Q: The target is a DUF3126 domain-containing protein from Alphaproteobacteria, possibly just one domain of it: MTRSEIARVQEYLRITFANPRIVVKPPKKQGQPVEVYCADEFIGVLHRDEDEGEVSYDLHMSILDLDLPPDPSDARGL

The starting antibody Fv, numbered sequentially along each chain, is: VH: EVQLVESGGGLVQPGGSLRLSCAASGYSFEDFTTHWVRQAPGKGLEWVARVLVEIDSKSYNQKFKGRFTLSVDNSKNTAYLQMNSLRAEDTAVYYCARTPLDWWGQGTLVTVSS VL: DIQMTQSPSSLSASVGDRVTITCRSSQSLVRVLGLNDLHWYQQKPGKAPKLLIYTANNLESGVPSRFSGSGSGTDFTLTISSLQPEDFATYFCSQLDVTSATFGQGTKVEIK

Co-folded model of the target and the binder:
Amino acid sequence: MTRSEIARVQEYLRITFANPRIVVKPPKKQGQPVEVYCADEFIGVLHRDEDEGEVSYDLHMSILDLDLPPDPSDARGL
Amino acid sequence: EVQLVESGGGLVQPGGSLRLSCAASGYSFEDFTTHWVRQAPGKGLEWVARVLVEIDSKSYNQKFKGRFTLSVDNSKNTAYLQMNSLRAEDTAVYYCARTPLDWWGQGTLVTVSS
Amino acid sequence: DIQMTQSPSSLSASVGDRVTITCRSSQSLVRVLGLNDLHWYQQKPGKAPKLLIYTANNLESGVPSRFSGSGSGTDFTLTISSLQPEDFATYFCSQLDVTSATFGQGTKVEIK
């Protein structure tokens, strides 16, 4: 992603979520992932996608099972 | 700790020009869009223009027909609104604000009168 | 261009009254994520607007719980459940997109 694309995606996310603490960080080295943070907390990575000349940007967020509320059927504590 | 401070307002004759300043502090000015919004006395809010500073992406309210021009000075964390060919109806308090319009300056008054 | 119309233009009410202000947009304000691009501001004389409610129904930090927002699509409502003397102000609805912003004409709330 170019510097211009990063800035434009950041503006879009800040407006869409009404949240100025969303930050899209450029990679330190070319080829490294573009990372997204909110209030200094990592929330995901961006991937530029192009299909038939149409450009889109995918935000991939990993949600860890440890961060979810307990499953009432969870047998691990039994 | 976020601050936006407008300056450069004053009395000007019709047809005159004025440059407003919006000085930013407490955040990364380059990483945000800066907006100008005006309010005529006793009237509502009217969006004027915005600049996404890092990439110099600008948009203007077409009502002003190119009379108003944005510029920025990143070394001073300052956005400018150059207003030309001023008319009496341009009399207003001019605010600057950042995206997503969650933080506003206190405004600067522009009076266009003979 | 999106046009936003508030109703009423002004009102007078007593301390303790329930106050309702409406905002109607010329276009649906629903974004791709189901959030409504509709925000409410309070402005007191000689002061800058202060954000009260963002995305139709989310209360900004530090805003009293007597303020609430509702609605979706084109019709939105700001409610003050028990009007207080400090709520004397003008209220604006707004929308913001990546290129511009639009504001309602405002509703002036006067305390009897």

Where do they meet?

A: Mainly along the target's helical stretch from Arg3 to Phe17 and the following loop through Pro20. The heavy chain covers Arg3, Glu11, Arg14 and Pro20, while the light chain lies against Tyr12 and Ile15 through Ala18. These structures and binding effects, however plausible, are computed rather than measured.

Q: Does heavy-chain F32I gain or lose affinity?

A: Neither, by prediction. Phe32 in CDR-H1 rests against target Arg14 and Pro20, whereas isoleucine makes no lasting contact. Heavy-chain Thr33 and Leu52 gain packing against target Glu11, which may compensate. The baseline stays.

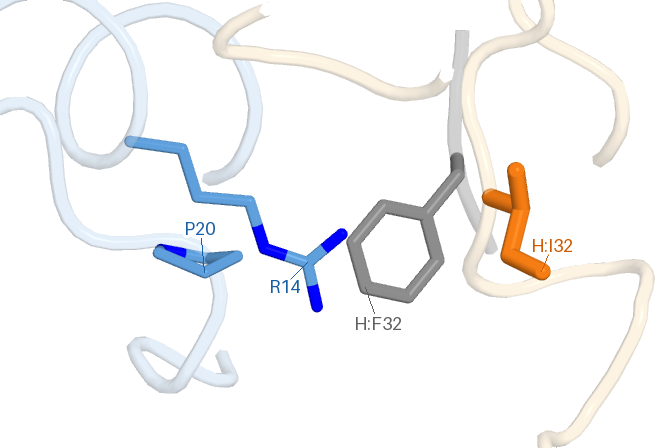
Heavy-chain F32I by target Arg14 and Pro20, with the old side chain gray, the new orange and target residues blue. Dashes in these pictures mark polar contacts in a single prediction; only those that persist from model to model count as bonds in the text.

Q: Suppose heavy-chain L52F and light-chain R31P were present. Would the binder be poorer?

A: Yes, it is predicted to be poorer. Leu52 in CDR-H2 packs against target Ala7 and Arg8, and Arg31 in CDR-L1 against Thr16. This design cannot be placed reliably, so its new contacts are unknown and neither change can be singled out.

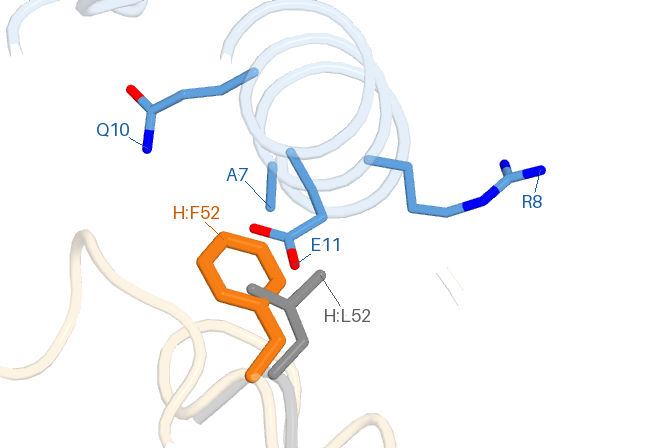
Heavy-chain L52F, overlaid on the earlier pose, with target Ala7, Arg8, Gln10 and Glu11.

Q: Does light-chain L96I sacrifice binding strength?

A: Yes, predicted strength drops. Leu96 in CDR-L3 meets target Ile15, and the new design's pose is uncertain. Isoleucine is similarly hydrophobic but branches nearer the backbone, so shape probably matters here.

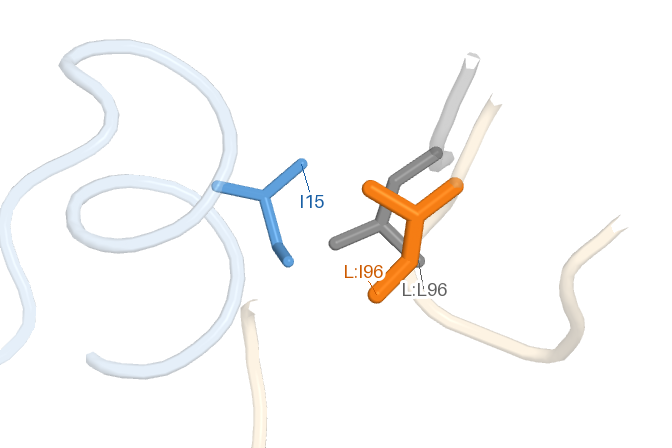
Light-chain L96I beside target Ile15.

Q: Does heavy-chain L52F alone gain or lose affinity?

A: It loses predicted affinity, with no dependable pose. A rigid aromatic ring may be too bulky where leucine fits against target Ala7 and Arg8.

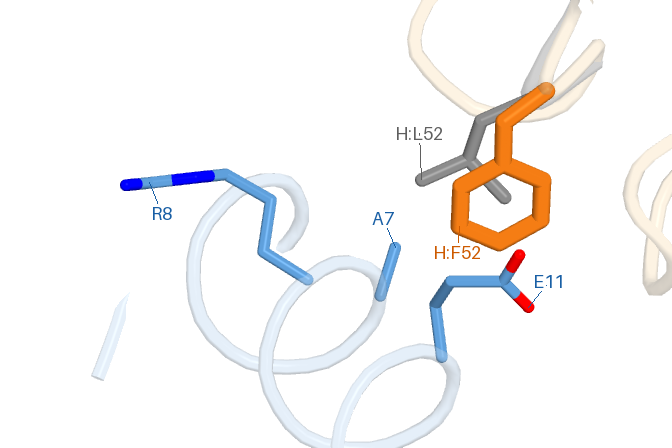
Heavy-chain L52F beside target Ala7, Arg8 and Glu11.

Q: With heavy-chain E54N and R98L, would binding be poorer?

A: Yes, in the model. Glu54 in CDR-H2 forms a salt bridge with target Arg3, and Arg98 in CDR-H3 leans on Pro20. Both charges disappear, but without a trustworthy pose their effects cannot be separated.

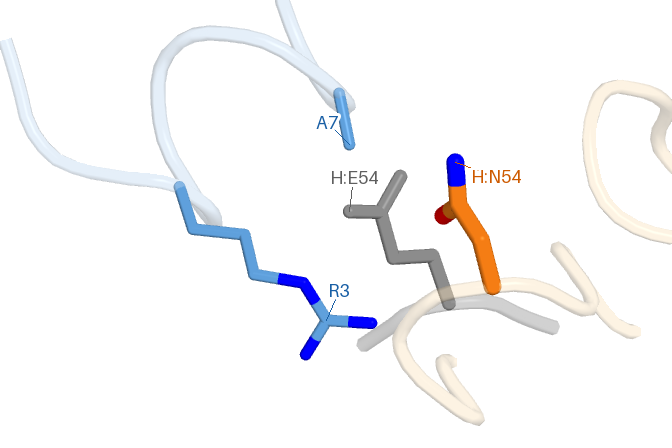
Heavy-chain E54N near target Arg3 and Ala7.

Q: Do heavy-chain E54A and light-chain D37S sacrifice strength?

A: No, predicted strength is preserved. Ala54 gives up the salt bridge but hydrogen-bonds to target Arg3 through its backbone, and heavy-chain Leu52 gains contact with Glu11. Light-chain position 37 has no persistent target contact either way. The bridge looks dispensable in this combination, and the baseline is still the starting design.

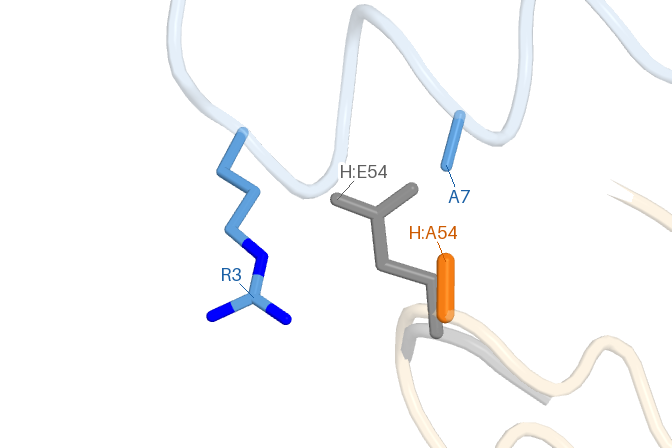
Heavy-chain E54A near target Arg3 and Ala7.

Q: Do heavy-chain L52F and light-chain L96F gain or lose affinity?

A: They lose it, by prediction. Rings replace the leucines facing target Ala7, Arg8 and Ile15, and no clear pose emerges. L52F is unfavorable alone, so this says little about L96F.

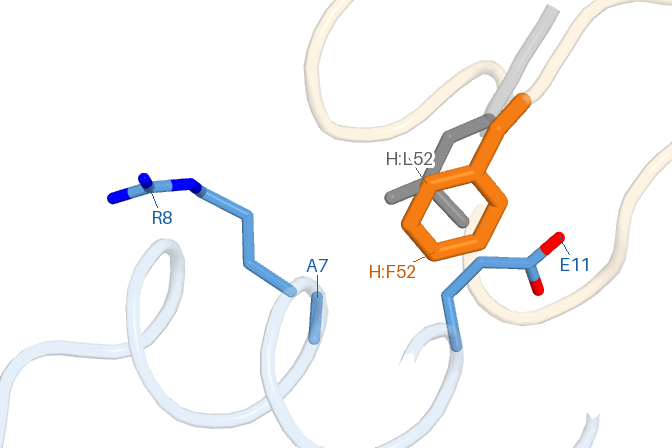
Heavy-chain L52F with target Ala7, Arg8 and Glu11.

Q: Suppose light-chain Y54K and D97N were present. Would the binder be poorer?

A: No, it is predicted to be better, and this becomes the baseline. Framework Tyr54 packs against target Ala18. Lysine keeps that contact and adds a hydrogen bond to Ala18's backbone, whose carbonyl suits an amino group. Position 97 in CDR-L3 only grazes target Ile15, before and after. The new bond is a plausible cause, but neither change is isolated.

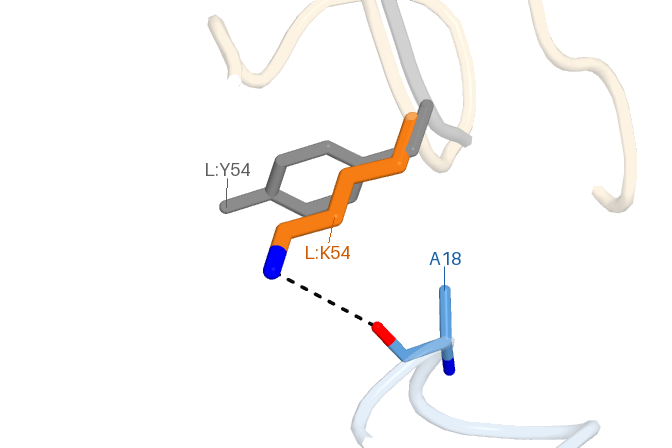
Light-chain Y54K beside target Ala18.

Q: Do heavy-chain F32V and light-chain H39L sacrifice strength?

A: Yes, the predicted loss is large. Phe32 covers target Arg14 and Pro20, while His39 in CDR-L1 just brushes Ala18. The new arrangement is unresolved. Since isoleucine is tolerated at heavy-chain 32, losing the ring is unlikely to be the whole explanation.

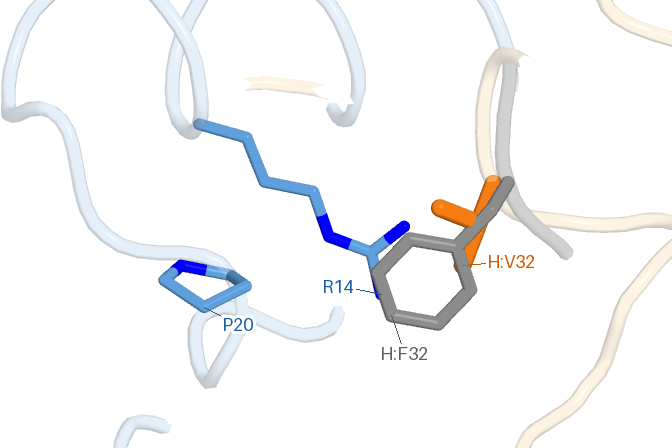
Heavy-chain F32V, overlaid on the earlier pose, with target Arg14 and Pro20.

Q: Do heavy-chain T33H and light-chain L33F gain or lose affinity?

A: They lose a great deal of predicted affinity. Heavy-chain Thr33 hydrogen-bonds to target Glu11, and light-chain Leu33 rests on Phe17. Both replacements are larger and could crowd the interface, though no reliable pose shows whether either does.

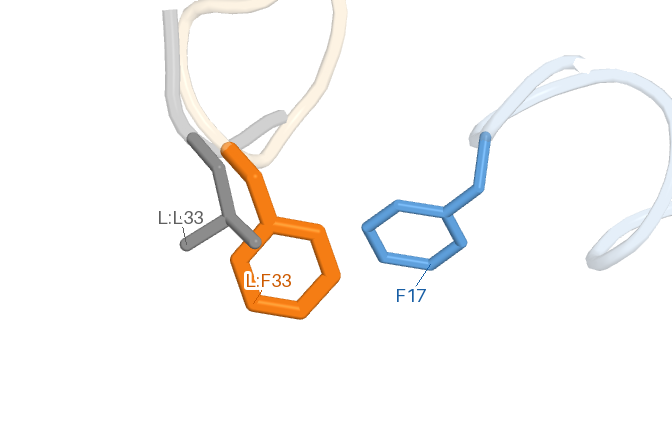
Light-chain L33F, overlaid on the earlier pose, with target Phe17.

Q: Would heavy-chain R98T make a poorer binder?

A: Yes, according to the prediction. Arg98 touches target Pro20 only lightly in this baseline, and threonine makes no steady contact. Heavy-chain Asp102 also loses Pro20, despite new packing by heavy-chain Leu52 and Ile55 on the target helix. Arginine may help organize CDR-H3.

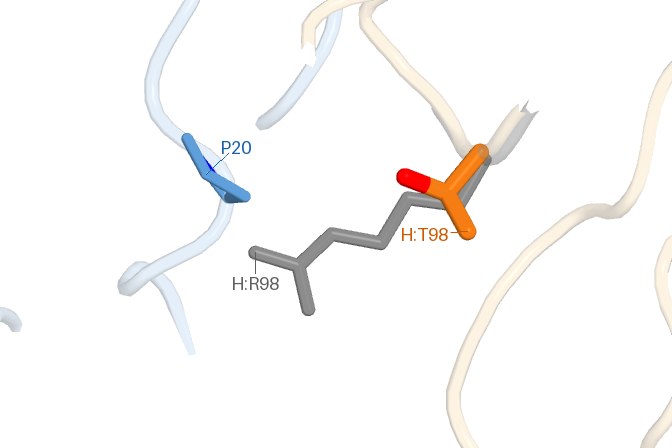
Heavy-chain R98T near target Pro20.

Q: Does heavy-chain D31R sacrifice strength?

A: No, predicted strength improves, and the change joins the baseline. Asp31 in CDR-H1 hydrogen-bonds to target Gln10 and Arg14 and forms a salt bridge with Arg14. Arginine keeps the hydrogen bonds and reaches the backbone of target Val24. That added reach apparently outweighs losing both this bridge and the one between heavy-chain Glu30 and target Arg3.

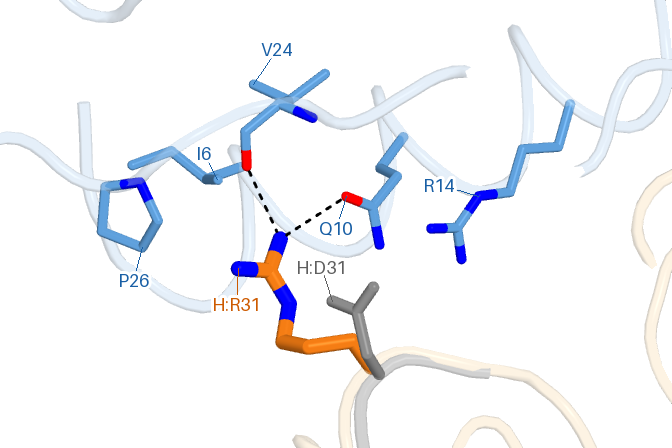
Heavy-chain D31R among target Ile6, Gln10, Arg14, Val24 and Pro26.

Q: Do heavy-chain L52F and light-chain L33W gain or lose affinity?

A: They lose it heavily in the model. Large rings replace the leucines against target Ala7, Arg8 and Phe17, and the placement becomes uncertain. Crowding is plausible, but the tryptophan's share is unknown.

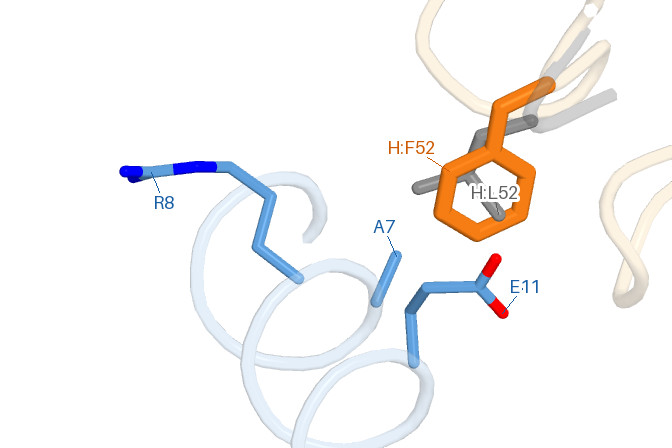
Heavy-chain L52F near target Ala7, Arg8 and Glu11.

Q: Suppose heavy-chain V53I and S57D were present. Would binding be poorer?

A: No, it is predicted to be better, and both enter the baseline. Neither CDR-H2 position holds a target contact before or after, so contacts do not explain the gain. An effect on loop shape or overall charge is possible.

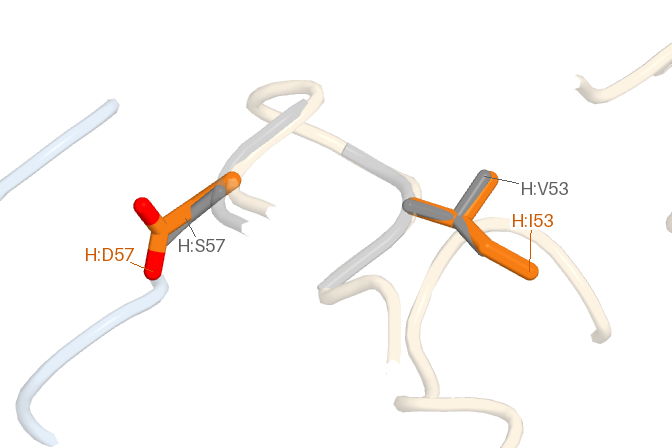
Heavy-chain V53I and S57D, with no target residue close enough to draw.

Q: Does heavy-chain R98K sacrifice strength?

A: Yes, predicted strength falls sharply. Arg98 packs against target Pro20 in this baseline, but lysine hardly reaches it. Heavy-chain Thr99 loses its packing on Ile15, and Asp102 loses Pro20. Positive charge alone seems insufficient, and arginine's broad guanidinium group may be what supports the loop.

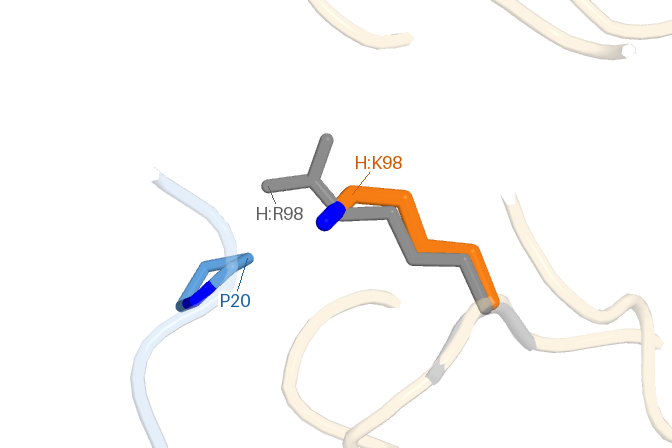
Heavy-chain R98K near target Pro20.

Q: Do heavy-chain D102G and light-chain V98I gain or lose affinity?

A: They lose much predicted affinity. Light-chain Ile98 keeps valine's contacts with target Tyr12 and Ile15, but Gly102 loses aspartate's contact with Pro20. Heavy-chain Trp103 now meets Pro20, while heavy-chain Arg98 loses it, Leu52 leaves Arg8, and Thr99 loses its hydrogen bond to Glu11. Glycine may loosen CDR-H3, though the changes are not separated.

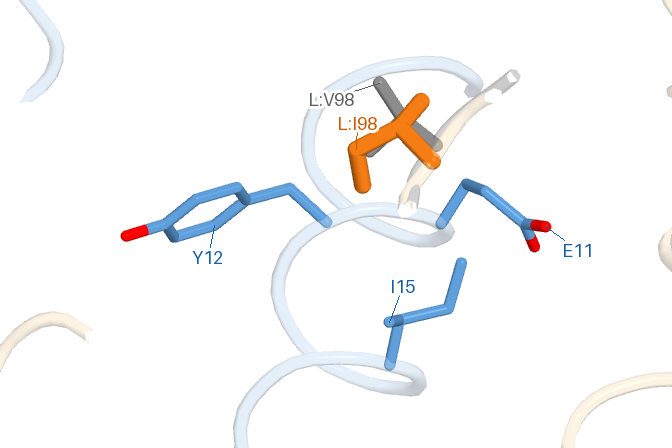
Light-chain V98I with target Glu11, Tyr12 and Ile15.

Q: Would light-chain L35W make a poorer binder?

A: Yes, a much poorer one by prediction. Leucine and tryptophan at this CDR-L1 position both pack against target Phe17, so the contacts leave the drop unexplained. The larger ring may simply fit badly.

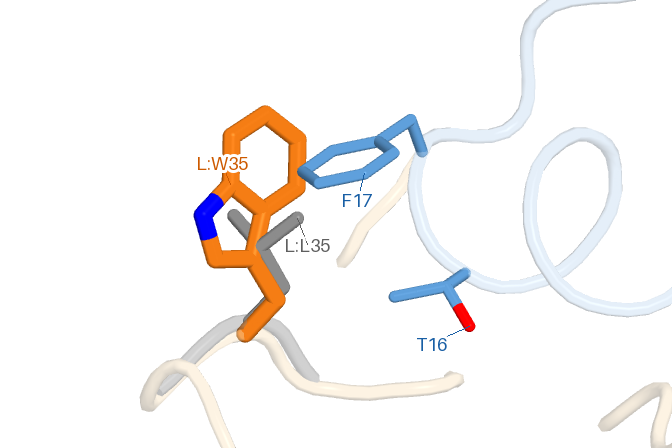
Light-chain L35W beside target Thr16 and Phe17.

Q: Which design comes out best?

A: The one carrying heavy-chain D31R, V53I and S57D with light-chain Y54K and D97N. It is predicted to bind far better than the start, with moderate confidence in its interface.

Its sequence is: VH: EVQLVESGGGLVQPGGSLRLSCAASGYSFERFTTHWVRQAPGKGLEWVARVLIEIDDKSYNQKFKGRFTLSVDNSKNTAYLQMNSLRAEDTAVYYCARTPLDWWGQGTLVTVSS VL: DIQMTQSPSSLSASVGDRVTITCRSSQSLVRVLGLNDLHWYQQKPGKAPKLLIKTANNLESGVPSRFSGSGSGTDFTLTISSLQPEDFATYFCSQLNVTSATFGQGTKVEIK

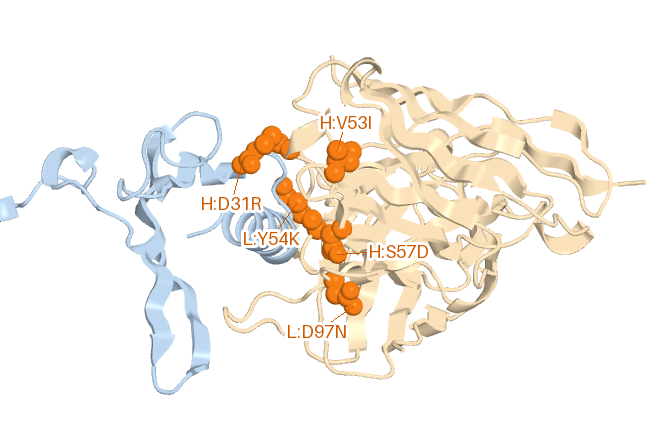
The final complex, with the target pale blue, the binder pale orange and side chains that differ from the start as orange spheres.

Q: What does this target want from a binder?

A: The predictions favor moderately sized aliphatic side chains: heavy-chain Leu52 and Ile55 against the target helix near Arg8, light-chain Leu96 and Val98 at Ile15, and light-chain Leu33 and Leu35 at Phe17.

They also favor long hydrogen-bond donors that reach the target's backbone. Heavy-chain Arg31 reaches Val24, despite lying near the like-charged target Arg3. Light-chain Lys54, favored together with Asn97, packs on Ala18, though its hydrogen bond there is absent from the final model. Heavy-chain Thr33 and Thr99 supply hydrogen bonds to target Glu11, while heavy-chain Arg98, Pro100 and Asp102 surround Pro20. The salt bridges to target Arg3 and the ring at heavy-chain 32 appear more negotiable.

The predictions argue against aromatic bulk at heavy-chain 52 and light-chain 35, and possibly light-chain 33. They also disfavor seemingly conservative swaps at light-chain Leu96 and heavy-chain Arg98, where exact side-chain shape appears to matter.